The surface this antibody covers is a helical patch where leucines and a tyrosine lie among polar and charged side chains. It belongs to a Spo0E family sporulation regulatory protein-aspartic acid phosphatase from Bacillus sp. AFS073361, and the sequence here may be just one domain of that protein.

Target: MDLLYIYIKENVKKRQSREMQVVKMKRYNRHLLELEIEVIRSQLIKTASEKGISHPDVLSLSQLLDSRIIALQKSDSPTV

Starting antibody Fv: VH: QVQLQESGAELMKPGASVKLSCKTSGYTFTDYDIEWLKQRPGHGLEWVGEINPKNGDTKYNEKFKGRATFTADTSSNMAYMQLSSLTTEDSAIYYCARGDEDNPLTFAYWGQGTSVTVSS VL: DIVMTQSPSSLSVSAGEKVTLSCKSSQSLIDSDYGVNLLAWYQQKPGQAPKLLIYGASFRYSGVPDRFTGSGSGTDFTLTISSVQAEDLAVYYCQNVNIPPTTFGAGTKLELK

This is the structural model for those sequences.
């Protein structure tokens, strides 16, 4: 029996399981941000239709939408 | 249709062990973790831990570590929780649950609960 | 462990009233990468298992009526029921999904007068 081989294989499995959990949580968090962006976009269109495109609420929603899209882009960018 | 069916009520004595079962159907058993939760009156919900049926990996809430043991049988789509050294504080309803399709810790699917009563 | 504090512990209201349930976490539940709030709400009717109501602090799960609205950010969260119905008699729990181990509040019991 090669105890070092068994030890290495068990630790590789633990590390791979941990990395898969992190990937799952990142995918879920990204999905939540995508849903948030769609909700803000819908609110922006509705508010612009009801209050006019120059209304301060439309500006506020547009700024919020931009910040959330930037957050998505930053978090998706790979680090070289 | 995702379903989790739990075993029937248990009446236990202090110091005994109990093994609760959770039969799953309507999805691929190995694709999702099985979560276990405890509910006592006045204490709300407590997460006991989880098992990954694909590889057998477990995580336990520290409050239950050493007394709770999770197993899974992929041939029968059954998950199990064994709780040892029972005390009256283990009297509770125990649930098995599964996460939604996107997040295992947002519990979309629940068993009906198993009542465990520990009395002298 | 993250402590989830719900208030009030119980609430008695008339049908049709608007209710607001509070949930506070001992630490922020915002994910640092995407800036999303990892908070869920559950409804538990007498004799039933909990039912997922809200995820991501503000998104209704499938089949949840529009009268349920989740809001809040960081450490302070709210579940609002815009017009309480008889079938809303339940205990409501919030859940920390972000910081291990996942923890729940002690619940808010909603009763109808």
């Amino acid at each position: 029996m090669d105890l070092l081989y068994i030890y290495i294989k068990e630790n590789v499995k633990k590390r791979q399981s941990r990395e898969m959990q992190v990937v799952k949580m990142k995918r879920y968090n990204r999905h939540l941000l995508e849903l948030e962006i769609e909700v803000i976009r819908s609110q922006l269109i509705k508010t612009a239709s009801e209050k006019g495109i120059s209304h301060p609420d439309v500006l506020s929603l547009s700024q919020l939408l931009d910040s959330r899209i930037i957050a998505l882009q930053k978090s998706d960018s790979p680090t070289v | 249709q995702v379903q989790l069916q739990e075993s029937g009520a248990e009446l236990m004595k202090p110091g005994a062990s109990v093994k609760l079962s959770c039969k799953t159907s309507g999805y691929t058993f190995t694709d999702y973790d099985i979560e276990w939760l405890k509910q006592r009156p006045g204490h709300g919900l407590e997460w006991v831990g989880e098992i990954n049926p694909k590889n057998g990996d477990t995580k336990y809430n520290e409050k239950f570590k050493g007394r709770a043991t999770f197993t899974a049988d992929t041939s029968s789509n059954m998950a199990y929780m064994q709780l040892s050294s029972l005390t009256t504080e283990d009297s509770a309803i125990y649930y098995c649950a599964r996460g939604d399709e996107d997040n295992p810790l947002t519990f979309a699917y629940w068993g009906q609960g198993t009542s465990v009563t520990v009395s002298s | 462990d993250i402590v989830m504090t719900q208030s009030p512990s119980s609430l008695s209201v008339s049908a049709g009233e608007k209710v607001t349930l509070s949930c506070k976490s001992s630490q922020s539940l915002i994910d640092s990468d995407y800036g999303v709030n990892l908070l869920a709400w559950y409804q538990q009717k007498p004799g039933q298992a909990p039912k997922l109501l809200i995820y991501g602090a503000s998104f209704r799960y499938s089949g949840v009526p529009d009268r349920f609205t989740g809001s809040g950010s960081g450490t302070d969260f709210t579940l609002t029921i815009s017009s309480v119905q008889a079938e809303d008699l339940a205990v409501y729990y919030c859940q920390n999904v972000n910081i291990p181990p996942t923890t729940f509040g002690a619940g808010t019991k909603l009763e109808l007068k």

Every structure and binding outcome below is a computational prediction, with nothing measured. Residues are numbered sequentially along each chain, without an antibody numbering scheme.

At the start, the light chain makes most of the contacts, meeting target Asn29, Leu32, Leu33 and their neighbours, largely through its first binding loop, CDR-L1. The heavy chain touches target Ser17 and Tyr28. Each candidate is built from and compared with the baseline, meaning the best design so far.

## Light-chain Tyr34 to Ser

Does light-chain Tyr34 to Ser leave binding unchanged?

Prediction: No, binding drops sharply. The tyrosine nestles against target Lys26, Asn29, Arg30, Leu33, Leu72 and Ser75, hydrogen-bonds to Asp76 and has a backbone hydrogen bond with Arg68. With serine, the antibody cannot be placed reliably, probably because so small a side chain leaves that pocket unfilled. The baseline stays.

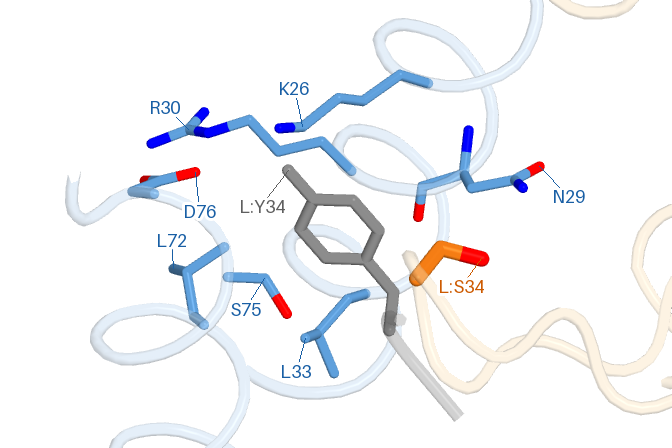
Light-chain Tyr34 (gray) to Ser (orange), laid onto the earlier pose, with target residues including Leu33, Leu72 and Asp76 in blue. Dashes in these pictures mark polar contacts in a single prediction; the text counts only contacts that most of the models share.

## Light-chain Tyr34 and Gly35

What is the verdict on light-chain Tyr34 to Phe with Gly35 to Asp: help, hindrance or neither?

Prediction: A large hindrance, and no dependable pose emerges. Phenylalanine keeps the ring but lacks a hydroxyl to offer target Asp76. Aspartate adds bulk and charge where glycine makes a backbone hydrogen bond to target Arg68. Either substitution could be responsible, and both are dropped.

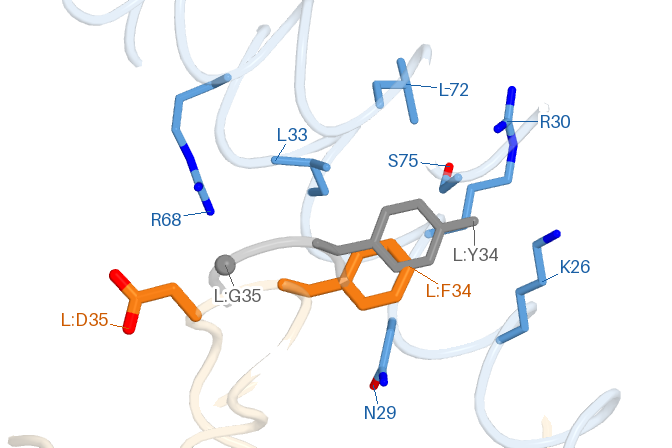
Light-chain Tyr34 to Phe and Gly35 to Asp, with target Asn29, Leu33, Arg68 and Leu72.

## Light-chain Thr102 to Ser

How does light-chain Thr102 to Ser affect the bound state?

Prediction: It is destabilised, so threonine stays. This CDR-L3 residue has no consistent contact with the target, yet removing its methyl group leaves the pose uncertain. The contacts do not explain the loss.

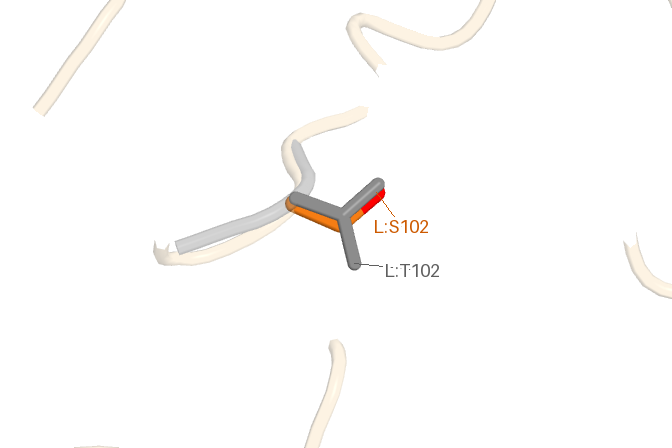
Light-chain Thr102 to Ser, laid onto the earlier pose, with no target residue near enough to draw.

## Heavy-chain Asp57 to His

If the budget covers only improved binders, does heavy-chain Asp57 to His qualify?

Prediction: It doesn't; binding is about flat. Histidine preserves this CDR-H2 position's hydrogen bond to target Ser17 and also rests against that serine, while heavy-chain Leu105 meets target Met25. The added contacts bring no clear advantage, and the baseline keeps aspartate.

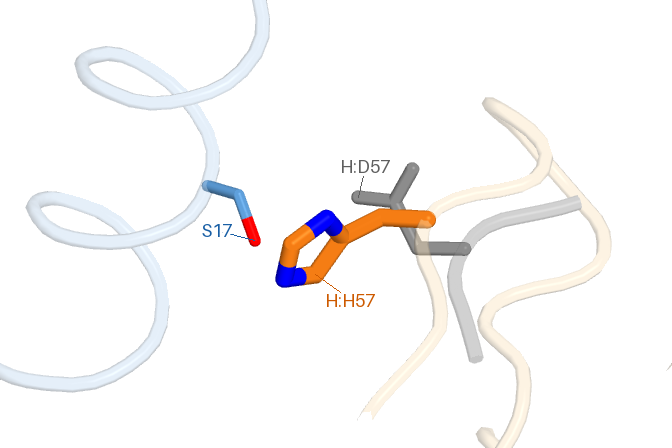
Heavy-chain Asp57 to His beside target Ser17.

## Light-chain Asp31 and Tyr55

Is binding the same after light-chain Asp31 to Val and Tyr55 to Val?

Prediction: No, it falls steeply, with no trustworthy pose. Valine cannot reproduce the aspartate's hydrogen bond to target Asn29, and it has less reach than the framework tyrosine that lies against target Leu32 and Leu35. The two effects cannot be separated, and the pair is discarded.

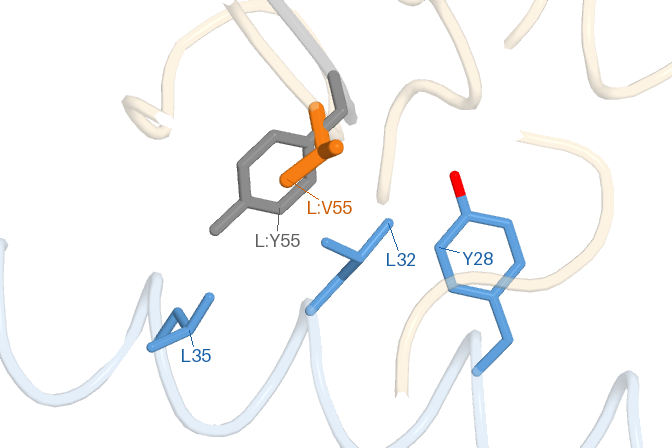
Light-chain Tyr55 to Val, with target Tyr28, Leu32 and Leu35.

## Heavy-chain Asp100 to Trp

Is heavy-chain Asp100 to Trp a help, a hindrance or neither?

Prediction: A help. The aspartate in CDR-H3 has no lasting target contact, whereas tryptophan packs against target Tyr28. Its broad ring plausibly suits that aromatic surface.

Other contacts rearrange too. Heavy-chain Asn52 and Asn55 gain hydrogen bonds to target Ser17, and heavy-chain Asp57 trades that serine for a salt bridge with target Arg18. Light-chain Leu38 loses touch with target Tyr28. This candidate becomes the baseline.

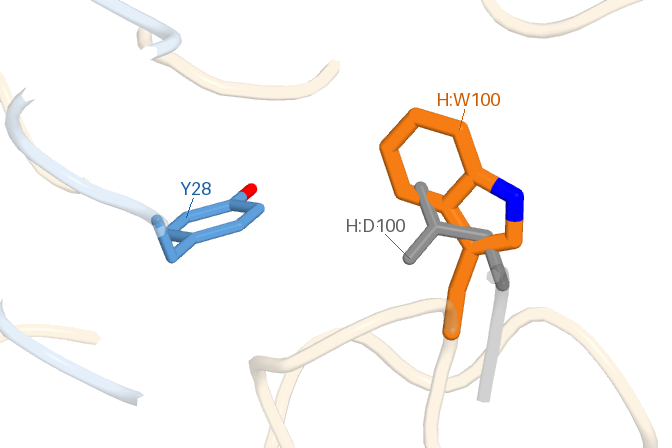
Heavy-chain Asp100 to Trp beside target Tyr28.

## Heavy-chain Gly56 to Asn

What does heavy-chain Gly56 to Asn do to the bound state?

Prediction: It stabilises it. Glycine makes no regular contact, and asparagine only grazes target Lys14. Next door, however, heavy-chain Asp57 now leans on that lysine, and heavy-chain Thr58 gains a backbone hydrogen bond with target Arg18. The benefit may therefore come from how CDR-H2 sits. Asn56 joins the baseline.

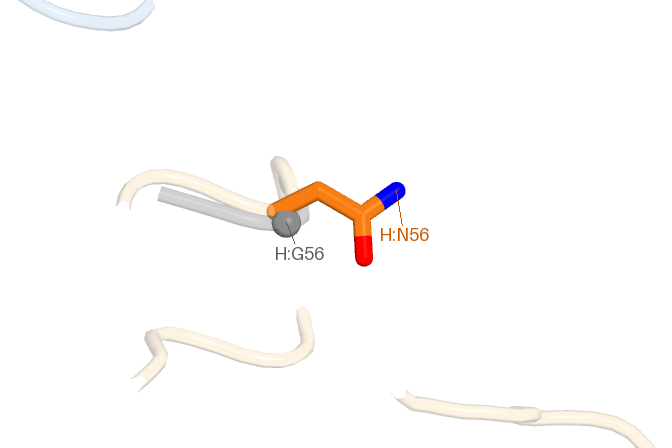
Heavy-chain Gly56 to Asn, with no target residue close enough to show.

## Light-chain Tyr34 and Ser58

With funds only for better binders, does light-chain Tyr34 to Asp plus Ser58 to Leu make the cut?

Prediction: It doesn't; binding is much weaker. Aspartate forms a salt bridge with target Lys26 and hydrogen bonds to Asn29 and Ser75, but gives up the packing on Arg30, Leu33 and Leu72 and the bond to Asp76. The pose shifts, and light-chain Asp31, Asp33 and Leu38 lose contacts.

Neither residue at light-chain position 58 steadily touches the target. That makes the missing ring the likelier cause, though the leucine cannot be cleared.

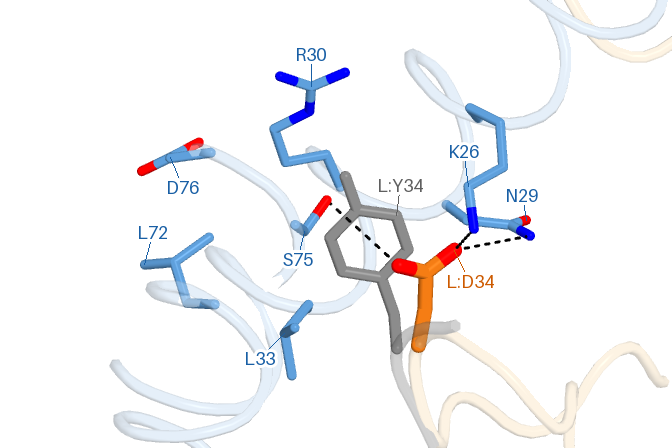
Light-chain Tyr34 to Asp among target residues including Lys26, Asn29 and Ser75.

## Light-chain Val36 and Gly56

Do light-chain Val36 to Ile and Gly56 to Asp leave binding where it was?

Prediction: No, it goes down a long way, and the complex has no convincing arrangement. The valine fits against target Asn29, Leu32 and Leu33, while the glycine just brushes Leu32. Isoleucine may crowd this patch, or aspartate may put a charge against a greasy surface. Neither is kept.

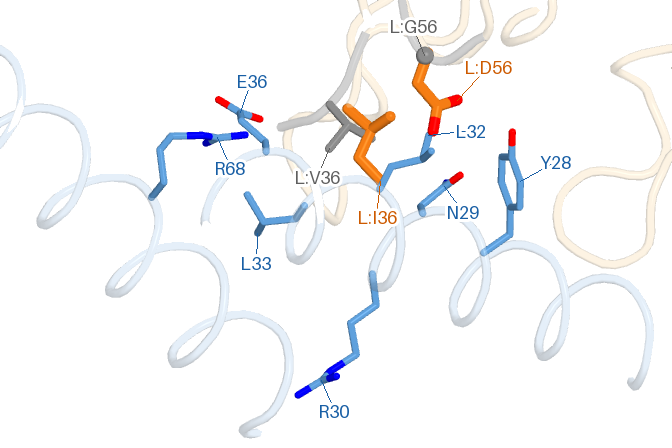
Light-chain Val36 to Ile and Gly56 to Asp, laid onto the earlier pose, with target Asn29, Leu32 and Leu33.

## Light-chain Tyr34 to Asn

Does light-chain Tyr34 to Asn help, hinder or do neither?

Prediction: It hinders. Asparagine still touches target Asn29 and Leu33, retains the backbone bond with Arg68 and hydrogen-bonds to Ser75, but misses Arg30, Leu72 and Asp76. Light-chain Asp31 and Asp33 also lose hydrogen bonds. A smaller polar group seems able to do only part of the ring's job, and tyrosine stays.

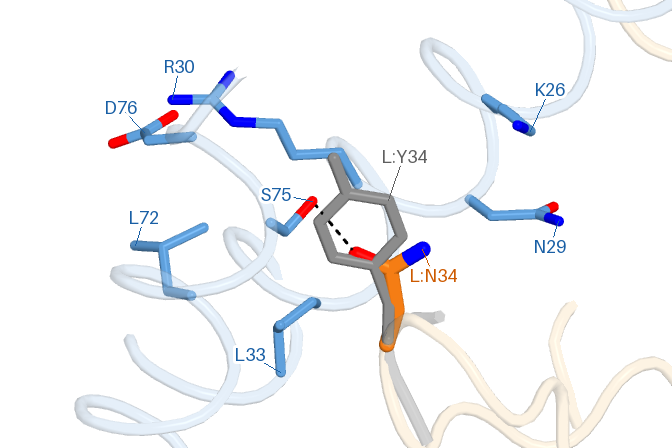
Light-chain Tyr34 to Asn, with target Asn29, Leu33, Leu72 and Ser75.

## Heavy-chain Glu101 and light-chain Asp31

How does the bound state respond to heavy-chain Glu101 to Asp with light-chain Asp31 to Asn?

Prediction: It is destabilised. The new heavy-chain aspartate contacts target Tyr28, where glutamate had no steady partner. The light-chain asparagine stays against target Asn29 but loses the hydrogen bond, and heavy-chain Thr58 loses its backbone bond with target Arg18. Those losses may outweigh the gain, though neither substitution is tested alone. The baseline stands.

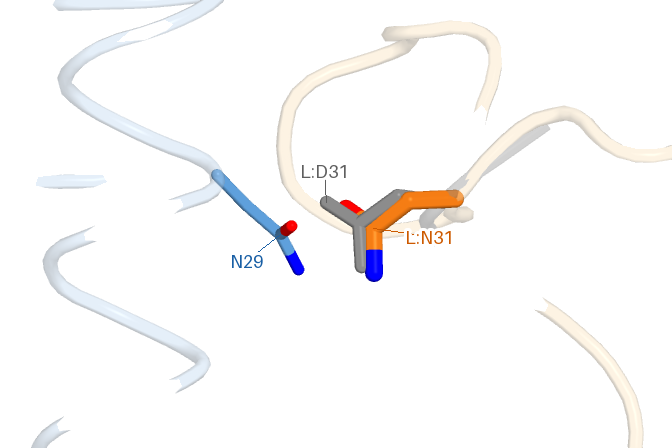
Light-chain Asp31 to Asn beside target Asn29.

## Light-chain Tyr34 and Pro101

Would light-chain Tyr34 to Asp with Pro101 to Tyr earn a place in a budget reserved for improvements?

Prediction: It wouldn't; binding falls heavily, and no reliable pose is found. The proline in CDR-L3 has no persistent target contact, although it may shape its loop. Losing the well-packed Tyr34 is again a reasonable suspect, but this pair cannot establish that.

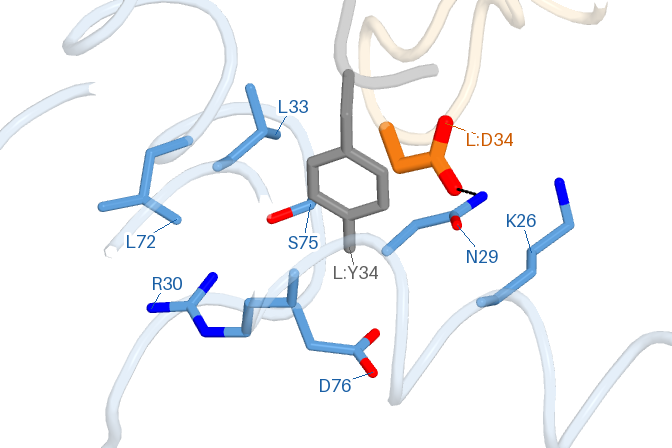
Light-chain Tyr34 to Asp, with target Lys26, Leu33, Leu72 and Asp76.

## Heavy-chain Asn103 and light-chain Tyr55

Is binding unchanged by heavy-chain Asn103 to Gln and light-chain Tyr55 to Thr?

Prediction: No, it goes down. Glutamine keeps the asparagine's contact with target Tyr28 but loses Met25. Threonine exchanges the tyrosine's packing on target Leu32 for a hydrogen bond to Tyr28. The backbone bond between heavy-chain Thr58 and target Arg18 also disappears. Reduced hydrophobic contact is a plausible cause, and the pair is set aside.

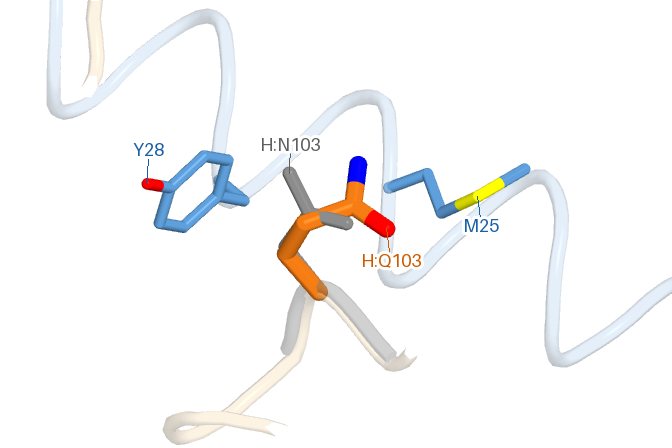
Heavy-chain Asn103 to Gln, with target Met25 and Tyr28.

## Heavy-chain Lys59 to Val

What is the verdict on heavy-chain Lys59 to Val: help, hindrance or neither?

Prediction: A major hindrance. Lysine lies along target Arg18 despite their shared positive charge, while valine makes no stable contact. Heavy-chain Asn52 also loses its bond to target Ser17, and heavy-chain Asp57 lets go of target Lys14 and Arg18. The long lysine appears to support this CDR-H2 network, and it remains.

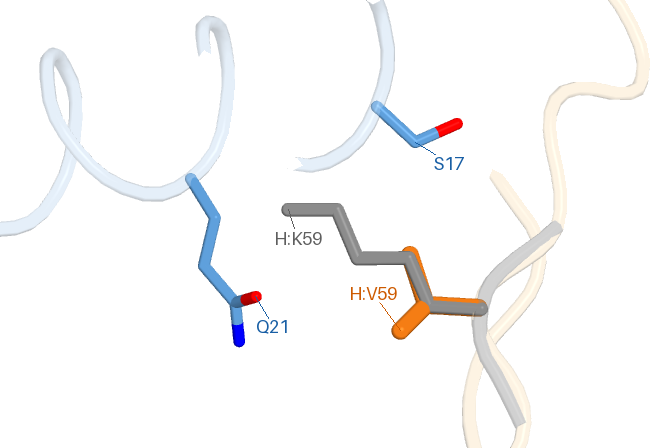
Heavy-chain Lys59 to Val, with the old binder laid onto the new pose near target Ser17 and Gln21.

## Heavy-chain Asn55 and Thr106

What is the impact of heavy-chain Asn55 to Val and Thr106 to Val on the bound state?

Prediction: It is stabilised. At position 55, a hydrogen bond to target Ser17 gives way to packing against Lys13, Lys14 and Ser17. Lysines have long hydrocarbon stems, which may suit valine. Position 106 only skims target Tyr28 before and after, and heavy-chain Lys59 now brings its charge close to target Arg18.

The contacts point toward Val55, but neither substitution can take sole credit. Both enter the baseline.

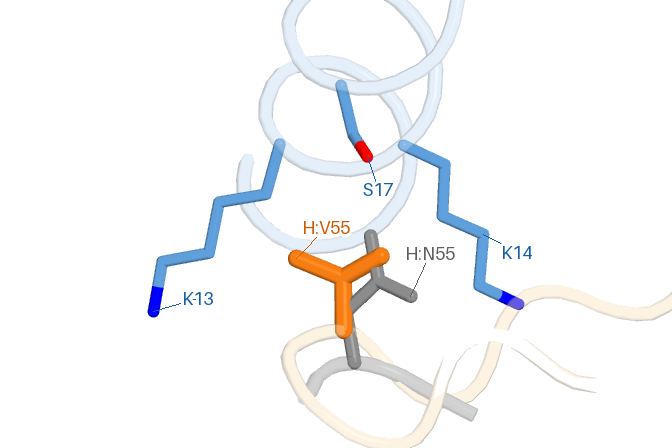
Heavy-chain Asn55 to Val, with target Lys13, Lys14 and Ser17.

## Heavy-chain Asp33 and light-chain Pro100

If only gains in binding are worth paying for, does heavy-chain Asp33 to Lys with light-chain Pro100 to Glu qualify?

Prediction: It doesn't; binding is roughly level. Neither original residue holds a target contact. Lysine makes only glancing contact with target Gln21 and glutamate finds no steady partner, which fits the lack of effect. The baseline is retained.

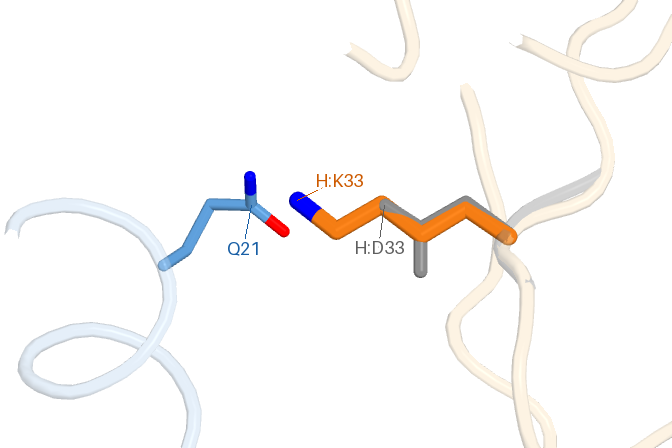
Heavy-chain Asp33 to Lys beside target Gln21.

## Light-chain Pro100 to Glu

Does light-chain Pro100 to Glu alone leave binding unchanged?

Prediction: Yes, essentially unchanged. Neither proline nor glutamate engages the target consistently. The close approach of like charges between heavy-chain Lys59 and target Arg18 goes away without evident benefit, and the substitution is not carried forward.

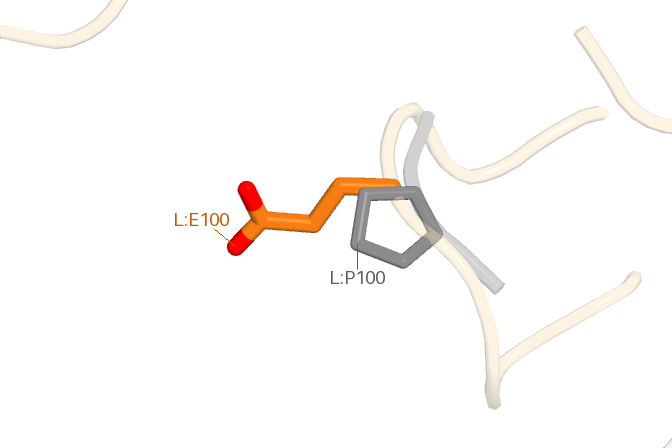
Light-chain Pro100 to Glu, with no target residue within drawing range.

## Light-chain Tyr34 and Leu38

Are light-chain Tyr34 to Glu and Leu38 to Phe together a help, a hindrance or neither?

Prediction: A severe hindrance, leaving the antibody's placement unresolved. Glutamate would put a charge where the ring meets target Leu33 and Leu72, and phenylalanine may be too bulky where leucine touches target Asn29. Either or both could matter, and the baseline holds.

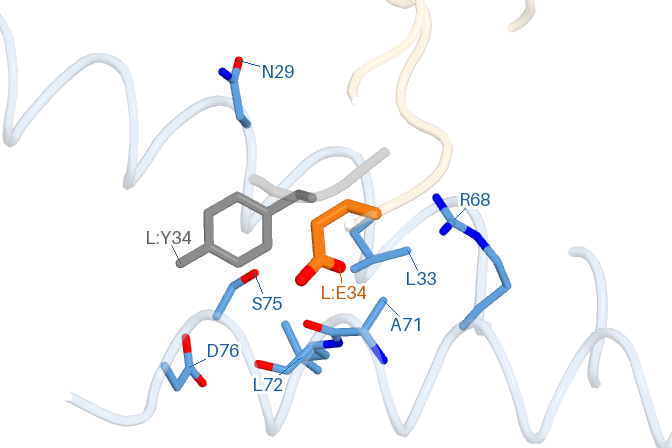
Light-chain Tyr34 to Glu, laid onto the earlier pose, with target Leu33, Arg68, Leu72 and Asp76.

## The resulting design

The best design carries four heavy-chain substitutions: Asn55 to Val, Gly56 to Asn, Asp100 to Trp and Thr106 to Val. It is predicted to bind far better than the start, with a confidently modelled interface.

Final design: VH: QVQLQESGAELMKPGASVKLSCKTSGYTFTDYDIEWLKQRPGHGLEWVGEINPKVNDTKYNEKFKGRATFTADTSSNMAYMQLSSLTTEDSAIYYCARGWEDNPLVFAYWGQGTSVTVSS VL: DIVMTQSPSSLSVSAGEKVTLSCKSSQSLIDSDYGVNLLAWYQQKPGQAPKLLIYGASFRYSGVPDRFTGSGSGTDFTLTISSVQAEDLAVYYCQNVNIPPTTFGAGTKLELK

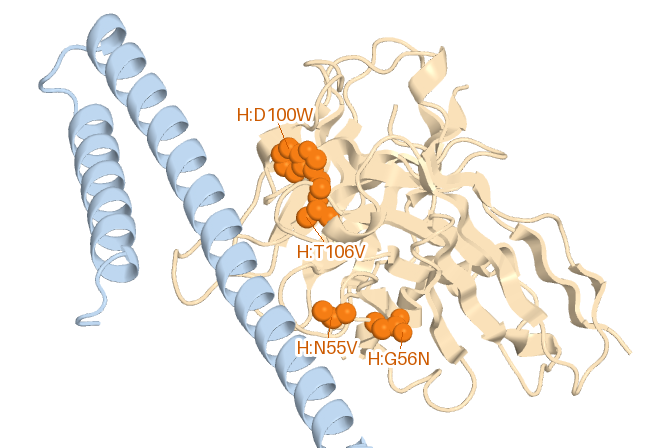
The whole final complex, with the target pale blue, the binder pale orange and side chains that differ from the start as orange spheres.

## What this target wants

On the light chain, the predictions favor tyrosine at position 34, with its ring against target Leu33 and Leu72 and a hydrogen bond to Asp76. Every candidate that replaces it fares worse. They also favor keeping light-chain Asp31 for its bond to target Asn29, small Gly35 beside target Arg68, and Val36 and Tyr55 over target Leu32, although that evidence comes from paired substitutions.

On the heavy chain, where all the predicted gains arise, they favor a large aromatic at position 100 against target Tyr28. In CDR-H2 they favor asparagine at 56, a long lysine at 59 beside target Arg18, and probably a compact hydrophobic residue at 55 against target Lys13 and Lys14, seen only alongside heavy-chain Val106. Heavy-chain Asn52 and Asp57 supply the polar links to target Ser17 and Arg18.

The changes to avoid are those that swap well-packed rings for small or charged side chains, even when new hydrogen bonds appear. Nor is a residue safe to trim just because it sits beside a like charge or lacks target contacts: shortening heavy-chain Lys59 or light-chain Thr102 weakens predicted binding.